# Substitutions in a helical minibinder against a GTP-binding protein

The starting design was a 78-residue minibinder that lay with its second and third helices against a GTP-binding protein.

Starting binder: QPSEELQRIAQARFEKIKKDGMTLMEALVELSDVLDAEGREASGSGSEEDEEAASDYISEQLFAALRIIKRLQREAAQ

Target, possibly a single domain of the protein: MKVIIAGSRDLKFSQLSKMFNLVNKDHNILKNTTEIVSGNARGADRFGELLAEENEIKLTIFKPDWDQYGKSAGYIRNAEMGKYADMGVILWDGISKGSLHMYNYLVRNEIPVILVTIKEDSTKTNIDVDSTYL

Predicted structure:
Amino acid sequence: MKVIIAGSRDLKFSQLSKMFNLVNKDHNILKNTTEIVSGNARGADRFGELLAEENEIKLTIFKPDWDQYGKSAGYIRNAEMGKYADMGVILWDGISKGSLHMYNYLVRNEIPVILVTIKEDSTKTNIDVDSTYL
Amino acid sequence: QPSEELQRIAQARFEKIKKDGMTLMEALVELSDVLDAEGREASGSGSEEDEEAASDYISEQLFAALRIIKRLQREAAQ
């Protein structure tokens, strides 16, 4: 499958690794992945690119075209990714609007998606996993 | 081209992976935490531009380290 790995820009790689490992254990993401699809942003997108290189999985990058679409380029890039991929894994801080847009696009277009939400305070880390169309 | 310091760090991480049985991603996450902590100490800035630059730097270091370690793993397997 062609798998989007996307999400929040502000999550640390330690958080992203924990979130992804949980989903990969339960859903065998890497085992079933032939191609990782990335939006090339910092955070979750870069983590997905690291996974692709680590596991020698094909990587396809969709960069926003800021020159053509201006402020809408990120959303247009997300739609292009959703049309290309077979499913998505969205690593979300519970706040990022761009991550939520990617998730909503996949849900609205009946594309399988796993939303992983991390909530961290000074004492506790909670990771919530919500799968749709799987 | 990676700095001499990064090459030394990547070599040390390669040896740690061999010795301790940690995964490559675990080693990269540890390095990410070190770089993030060093960046916080050197800078007190919370501006979006500074955070983007710090994130780009960390990403660049992690990709470079990954490539060095994978090369070392391939050479050791020959």

All structures and binding effects here were computed, and none was checked by experiment.

The binder's Met25, Val29, Ser32, Leu62 and Phe63 covered a hydrophobic patch formed by target Phe13, Phe47, Leu50 and Leu51. On one side, binder carboxylates paired with target Arg9, Lys12, Arg42 and Arg46. On the other, binder Arg67 and Lys70 met an acidic edge made of target Glu53, Glu54 and Glu56. Each round was compared with the baseline, meaning the best design up to that point, and every substitution was in the binder.

## Round 1: Asp33Leu + Ser55Gln + Asp56Glu

Asp33Leu + Ser55Gln + Asp56Glu was predicted to be helpful. On helix 2, Leu33 rested against target Ser14, which the aspartate had only grazed. On helix 3, Gln55 gave up the serine's contact with target Arg42, while binder Glu56 kept the salt bridge to target Arg46. Binder Glu51 also no longer sat near the like charge of target Asp10. Better packing and less repulsion may both have contributed, and all three substitutions entered the baseline.

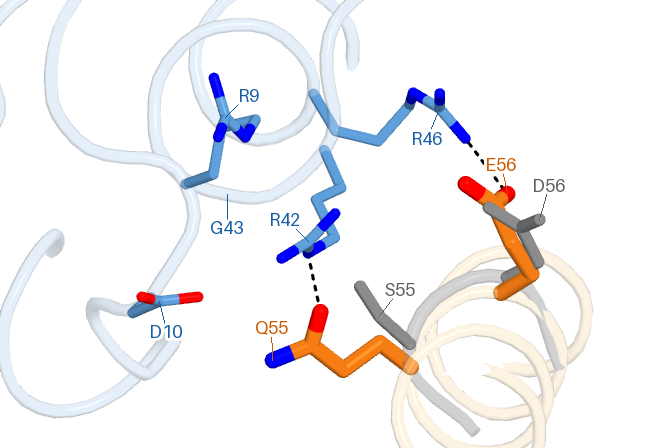
Asp56Glu and Ser55Gln near target Arg9, Arg42 and Arg46, with old side chains in gray, new ones in orange and target residues in blue. Throughout, dashed lines are the polar contacts of just the one model drawn; some don't hold up in repeat predictions, and the text doesn't count them.

## Round 2: Glu51Arg + Glu56Asp

With Glu51Arg + Glu56Asp, the design was more likely to bind, by the model. The restored Asp56 bridged to both target Arg42 and Arg46, where glutamate had reached only Arg46, and binder Gln55 gained a hydrogen bond to the backbone of target Arg9. Position 51 had no lasting contact before or after. The shorter acid may have fitted the arginine pair better, although it was not tested alone. Both changes were carried forward.

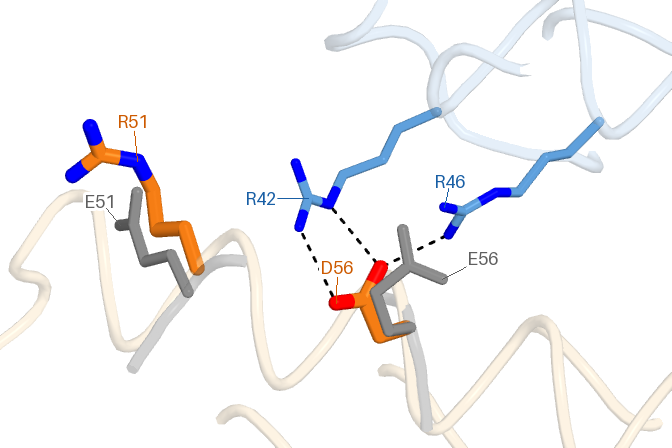
Glu56Asp and Glu51Arg with target Arg42 and Arg46.

## Round 3: Val29Thr + Asp36Thr

The helix 2 pair Val29Thr + Asp36Thr was predicted to be harmful and was dropped. Thr29 stayed against target Ser14 and added a hydrogen bond to target Ser17, but Thr36 lost the aspartate's salt bridge to target Lys12. The new hydrogen bond perhaps could not repay the lost charge pair.

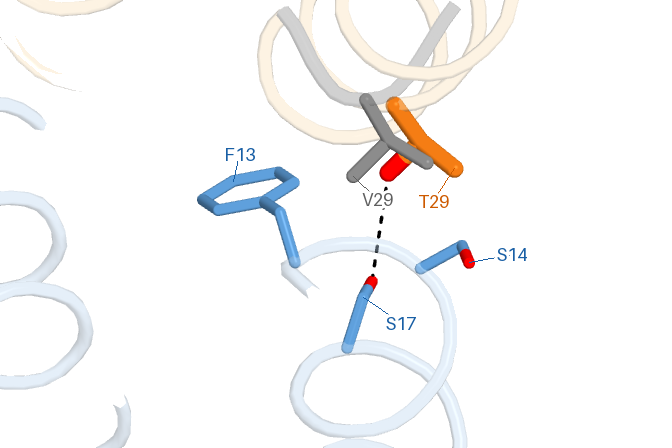
Val29Thr beside target Phe13, Ser14 and Ser17.

## Round 4: Lys19Asn + Asp36Glu

Lys19Asn + Asp36Glu came out as harmless in the prediction, with no gain to change the baseline. Position 19, on helix 1, had no stable target contact in either form. Glu36 still touched target Lys12 but no longer formed a salt bridge, suggesting that this bridge was dispensable while an acid stayed nearby.

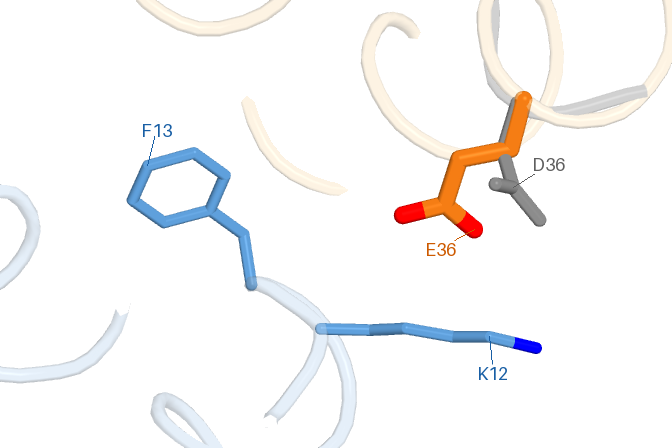
Asp36Glu beside target Lys12 and Phe13.

## Round 5: Leu28Pro + Gln55Trp + Leu66Lys

By the model, Leu28Pro + Gln55Trp + Leu66Lys made binding far less likely, and the baseline stood. Leu28 had touched target Leu50, Gln55 target Arg9 and Arg42, and Leu66 target Glu53 and Glu54. The variant could not be placed reliably, so its contacts were unknown. A proline inside helix 2 and a bulky ring at a polar site were both plausible liabilities.

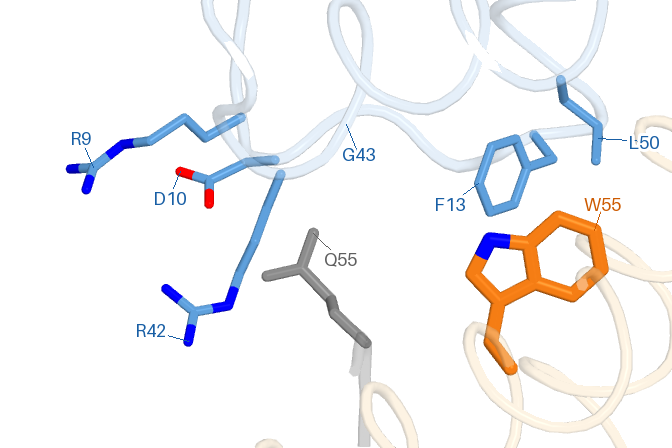
Gln55Trp laid onto the baseline pose, near target Arg9, Asp10, Phe13 and Arg42.

## Round 6: Glu5Ala + Val34Thr + Asp36Glu

Glu5Ala + Val34Thr + Asp36Glu was predicted to be harmful and was not kept. Glu36 again traded the salt bridge for simple contact with target Lys12, while positions 5 and 34 stayed out of the interface. Binder Ile58 and Leu62 lost touch with target Phe13 and Leu50, respectively. Since Asp36Glu had been tolerated in round 4, another change, perhaps the more polar Thr34, may have disturbed the helices indirectly.

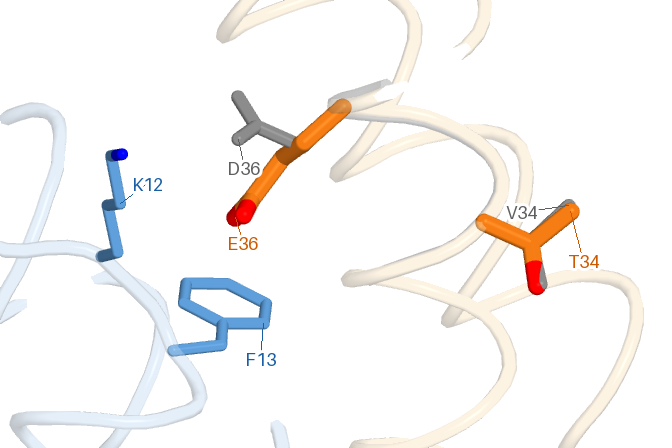
Asp36Glu and Val34Thr with target Lys12 and Phe13.

## Round 7: Ser32Ala + Phe63Leu

Ser32Ala + Phe63Leu left the design much less likely to bind, by the model, and was discarded. Ala32 still met target Phe13. Leu63 kept target Leu50 and Glu53 but lost Glu49, and binder Leu28 came away from target Leu50. Leucine may have covered this target helix less well than the broad aromatic ring, though the missing serine hydroxyl could also have mattered.

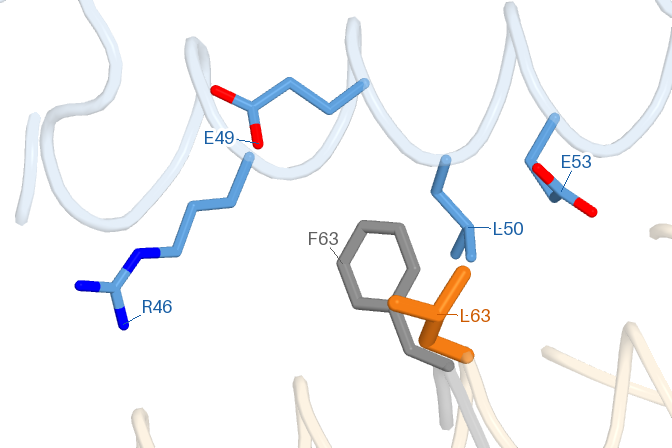
Phe63Leu facing target Arg46, Glu49, Leu50 and Glu53.

## Round 8: Leu24Lys + Asp56Tyr

The prediction for Leu24Lys + Asp56Tyr was harmful, so neither was retained. Lys24 lay against target Glu54 as the leucine had, but Tyr56 found no stable partner in place of the salt bridges to target Arg42 and Arg46. Binder Gln55 and Glu60 made new polar contacts with those arginines, apparently without making up the difference.

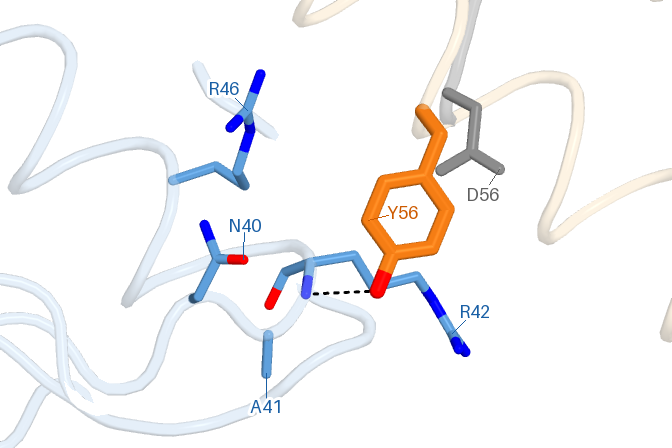
Asp56Tyr near target Asn40, Ala41, Arg42 and Arg46.

## Round 9: Gln55Arg + Leu66Lys

Gln55Arg + Leu66Lys was predicted to be very harmful and was set aside. No dependable binding pose emerged. Arg55 would have brought positive charge to where glutamine met target Arg9 and Arg42, a likely source of repulsion. Lys66 might seem a match for target Glu53 and Glu54, but both variants carrying it fared badly, hinting that leucine's nonpolar bulk mattered there.

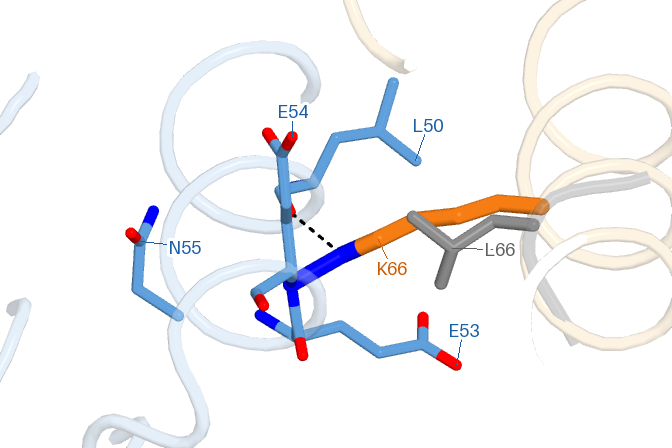
Leu66Lys with target Leu50, Glu53, Glu54 and Asn55.

## Round 10: Glu5Ala + Arg13Tyr + Glu52Ala

After Glu5Ala + Arg13Tyr + Glu52Ala, binding was about as likely as before, by the model, and the baseline was unchanged. Neither helix 1 position engaged the target. Ala52 still touched target Arg42, which lost its salt bridges to binder positions 52 and 56 but gained a hydrogen bond from binder Gln55. Those bridges therefore looked expendable.

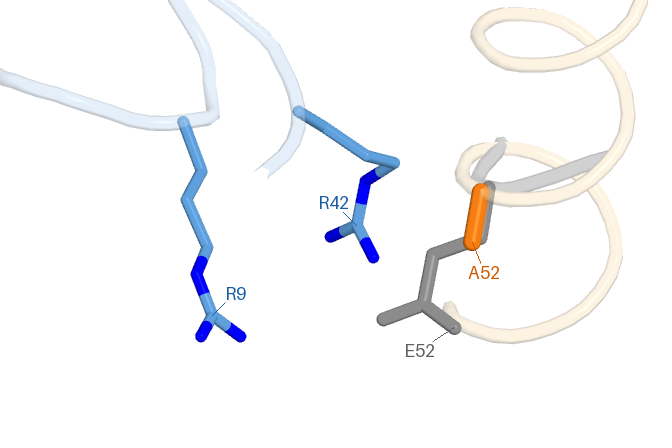
Glu52Ala beside target Arg9 and Arg42.

## Round 11: Ser32Thr + Ile58Leu + Phe63Met

Ser32Thr + Ile58Leu + Phe63Met was strongly harmful in the prediction and went no further. Thr32 and Leu58 both kept target Phe13, and Thr32 added target Ser14 and a hydrogen bond to Ser17, while Met63 lost target Glu49. The binder shifted, moving its Met25 from target Phe47 and Leu50 toward Phe20 and Asn21. The new contacts seemed a poor exchange for the original fit on the hydrophobic patch.

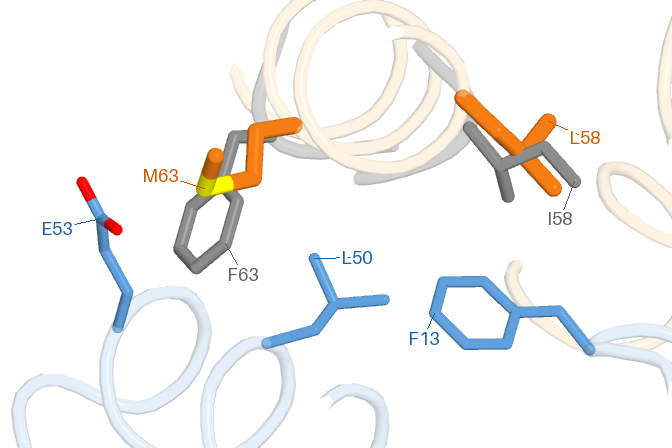
Phe63Met and Ile58Leu with target Phe13, Leu50 and Glu53, the old binder laid onto the new pose.

## Round 12: Met25Lys + Arg67Leu

With Met25Lys + Arg67Leu, modeled binding became far less likely, and the pair was rejected. Met25 had nestled among target Phe47, Leu50, Leu51 and Glu54, and Arg67 had formed a salt bridge with target Glu53. Neither replacement held a contact, and the binder adopted a different pose. The cost of burying a charge and the loss of an ion pair could each have contributed.

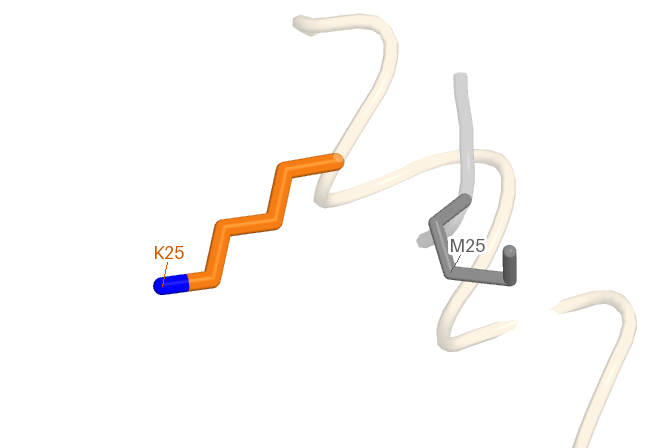
Met25Lys with the old binder laid onto the new pose and no target residue near enough to draw.

## Round 13: Gln7Arg + Ile9Ala + Glu52Ala

Gln7Arg + Ile9Ala + Glu52Ala was predicted to be harmless but no better, so the baseline remained. Binder positions 7 and 9 lay outside the interface. As in round 10, Ala52 stayed against target Arg42 while the salt bridges to that arginine disappeared, further evidence that position 52 did not need its charge.

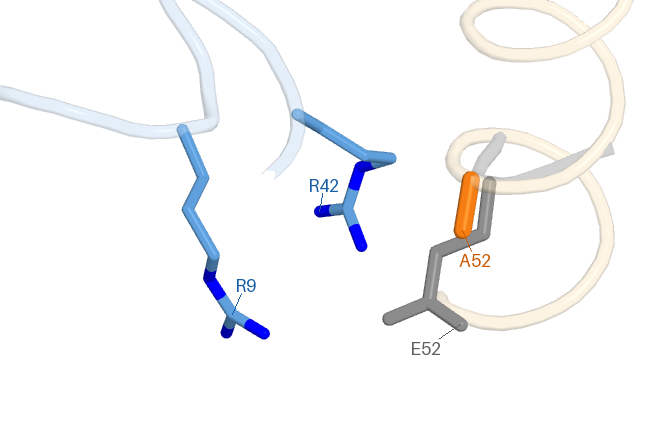
Glu52Ala with target Arg9 and Arg42.

## Round 14: Asp56Gln + Leu66Tyr + Arg67Tyr

The model found Asp56Gln + Leu66Tyr + Arg67Tyr much less likely to bind, and it was not adopted. It had no trustworthy pose. The changes removed charges that had paired with target Arg42, Arg46 and Glu53, and put large rings where helix 3 had met the acidic edge. Lost attraction, crowding or both could explain the result.

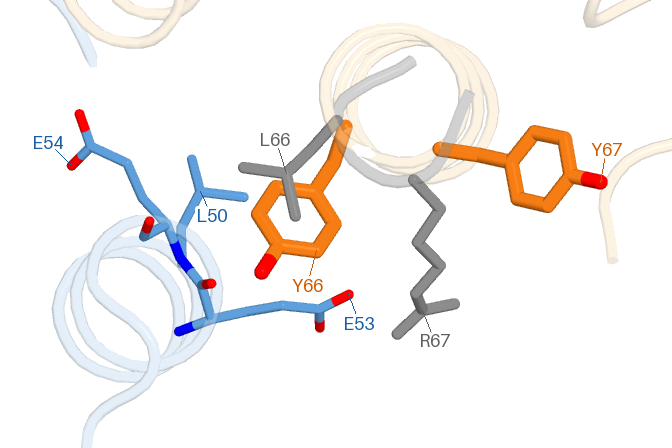
Leu66Tyr and Arg67Tyr laid onto the baseline pose, with target Leu50, Glu53 and Glu54.

## Round 15: Leu24Ile + Gln55Asn

Leu24Ile + Gln55Asn was predicted to be harmful and was dropped. Ile24 preserved the contact with target Glu54. Asn55, one methylene shorter than glutamine, only brushed target Arg9, losing the backbone hydrogen bond and the contact with target Arg42. Reach may have mattered, although binder Ile58 and Leu62 also lost hydrophobic contacts.

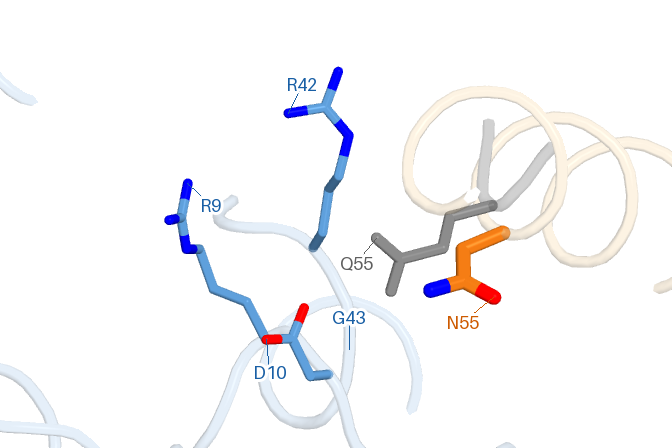
Gln55Asn near target Arg9, Asp10, Arg42 and Gly43.

## Round 16: Gln55Val + Asp56Gln + Ser59Glu

For Gln55Val + Asp56Gln + Ser59Glu, the predicted harm was large, and the baseline held. The model settled on no reliable arrangement. Valine could not supply glutamine's hydrogen bond to target Arg9, and Gln56 lacked the charge that suited target Arg42 and Arg46. Glu59 may also have been too large where serine had only skimmed target Phe13 and Arg46.

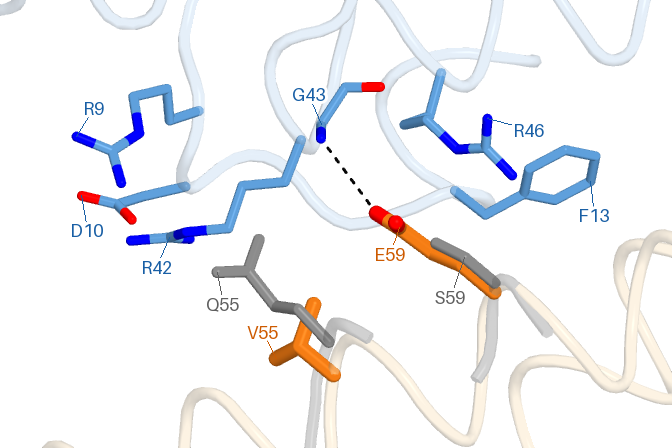
Gln55Val and Ser59Glu near target Arg9, Phe13, Arg42 and Arg46.

## Round 17: Met25Gly + Val29Thr

Met25Gly + Val29Thr made the design far less likely to bind, by the model, and was discarded. Gly25 kept the backbone hydrogen bond to target Glu54 but had no side chain to cover target Phe47, Leu50 and Leu51. Thr29 exchanged target Ser14 for a hydrogen bond to Ser17. Together with round 12, this pointed to the methionine side chain as an anchor, though neither round isolated it.

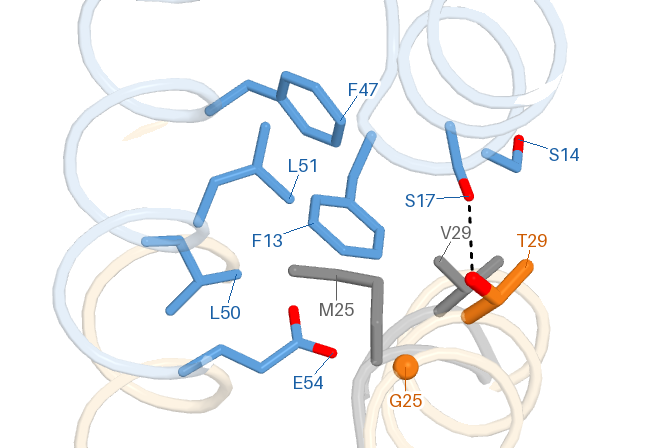
Met25Gly and Val29Thr with target Ser14, Ser17, Phe47, Leu50, Leu51 and Glu54.

## Round 18: Ser32Met + Gln55Met + Leu62Val

Ser32Met + Gln55Met + Leu62Val was predicted to be severely harmful and was not kept. Without a credible pose, only the old contacts offered clues. Met32 may have crowded target Phe13, Val62 may have fallen short of target Phe13 and Leu50, and Met55 lacked the amide that had bonded to target Arg9.

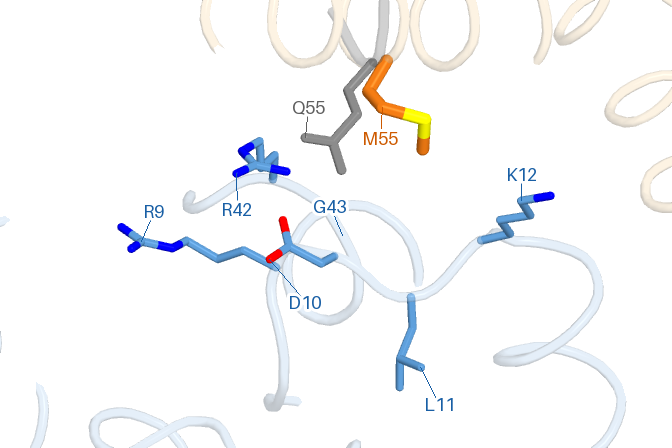
Gln55Met near target Arg9, Asp10, Lys12 and Arg42.

## Round 19: Ser32Asp + Glu52Ala

By the model, Ser32Asp + Glu52Ala was much less likely to bind, leaving the baseline in place. Asp32 stayed against target Phe13 and gained hydrogen bonds to the backbone of target Phe13 and Ser14, while binder Ile58 lost that phenylalanine. Ala52 again touched target Arg42 without a salt bridge. Because Glu52Ala had been tolerated twice, Ser32Asp was the likelier cause, perhaps through the cost of stripping water from a carboxylate beside an aromatic ring.

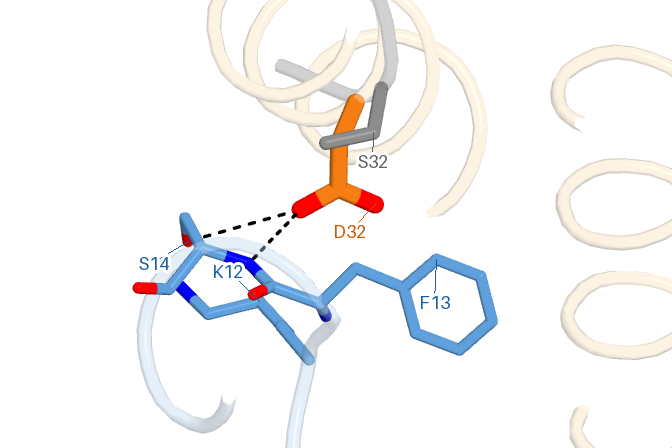
Ser32Asp beside target Lys12, Phe13 and Ser14.

## The final design and what the target wants

The best design was the one from round 2, which carried Asp33Leu + Glu51Arg + Ser55Gln, with position 56 back at aspartate. It was predicted to be more likely to bind than the start, and its interface was modeled with confidence.

Final binder: QPSEELQRIAQARFEKIKKDGMTLMEALVELSLVLDAEGREASGSGSEEDREAAQDYISEQLFAALRIIKRLQREAAQ

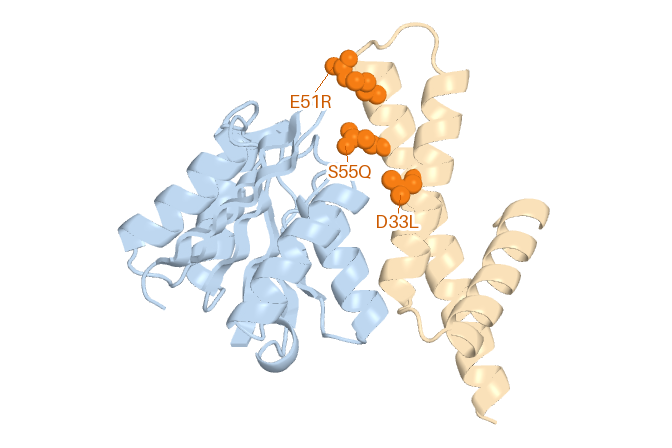
The whole final complex, with the target in pale blue, the binder in pale orange and side chains that differ from the start as orange spheres.

Since substitutions always came in groups, the preferences at single positions are inferences. The predictions favored a hydrophobic center, with binder Met25 on target Phe47, Leu50 and Leu51, and binder Leu28, Ile58, Leu62 and an aromatic Phe63 around target Phe13 and Leu50. They also favored serine at binder position 32, as every variant that replaced it fared far worse. Next to it, Leu33 added contact with target Ser14.

On the target's basic side, the predictions favored a glutamine at binder position 55, long enough to reach the backbone of target Arg9, and an acid at 56, preferably aspartate, facing target Arg46. An acid at binder position 36 suited target Lys12. On the acidic side, they favored keeping binder Leu66, with Arg67 and Lys70 supplying positive charge. Binder Glu52 and the helix 1 positions tried appeared the most forgiving.

The predictions argued against charge at binder positions 25 and 32, smaller side chains at the hydrophobic anchors, proline within helix 2, and lysine or tyrosine at 66. Extra hydrogen bonds did not rescue variants that lost their fit on the hydrophobic patch.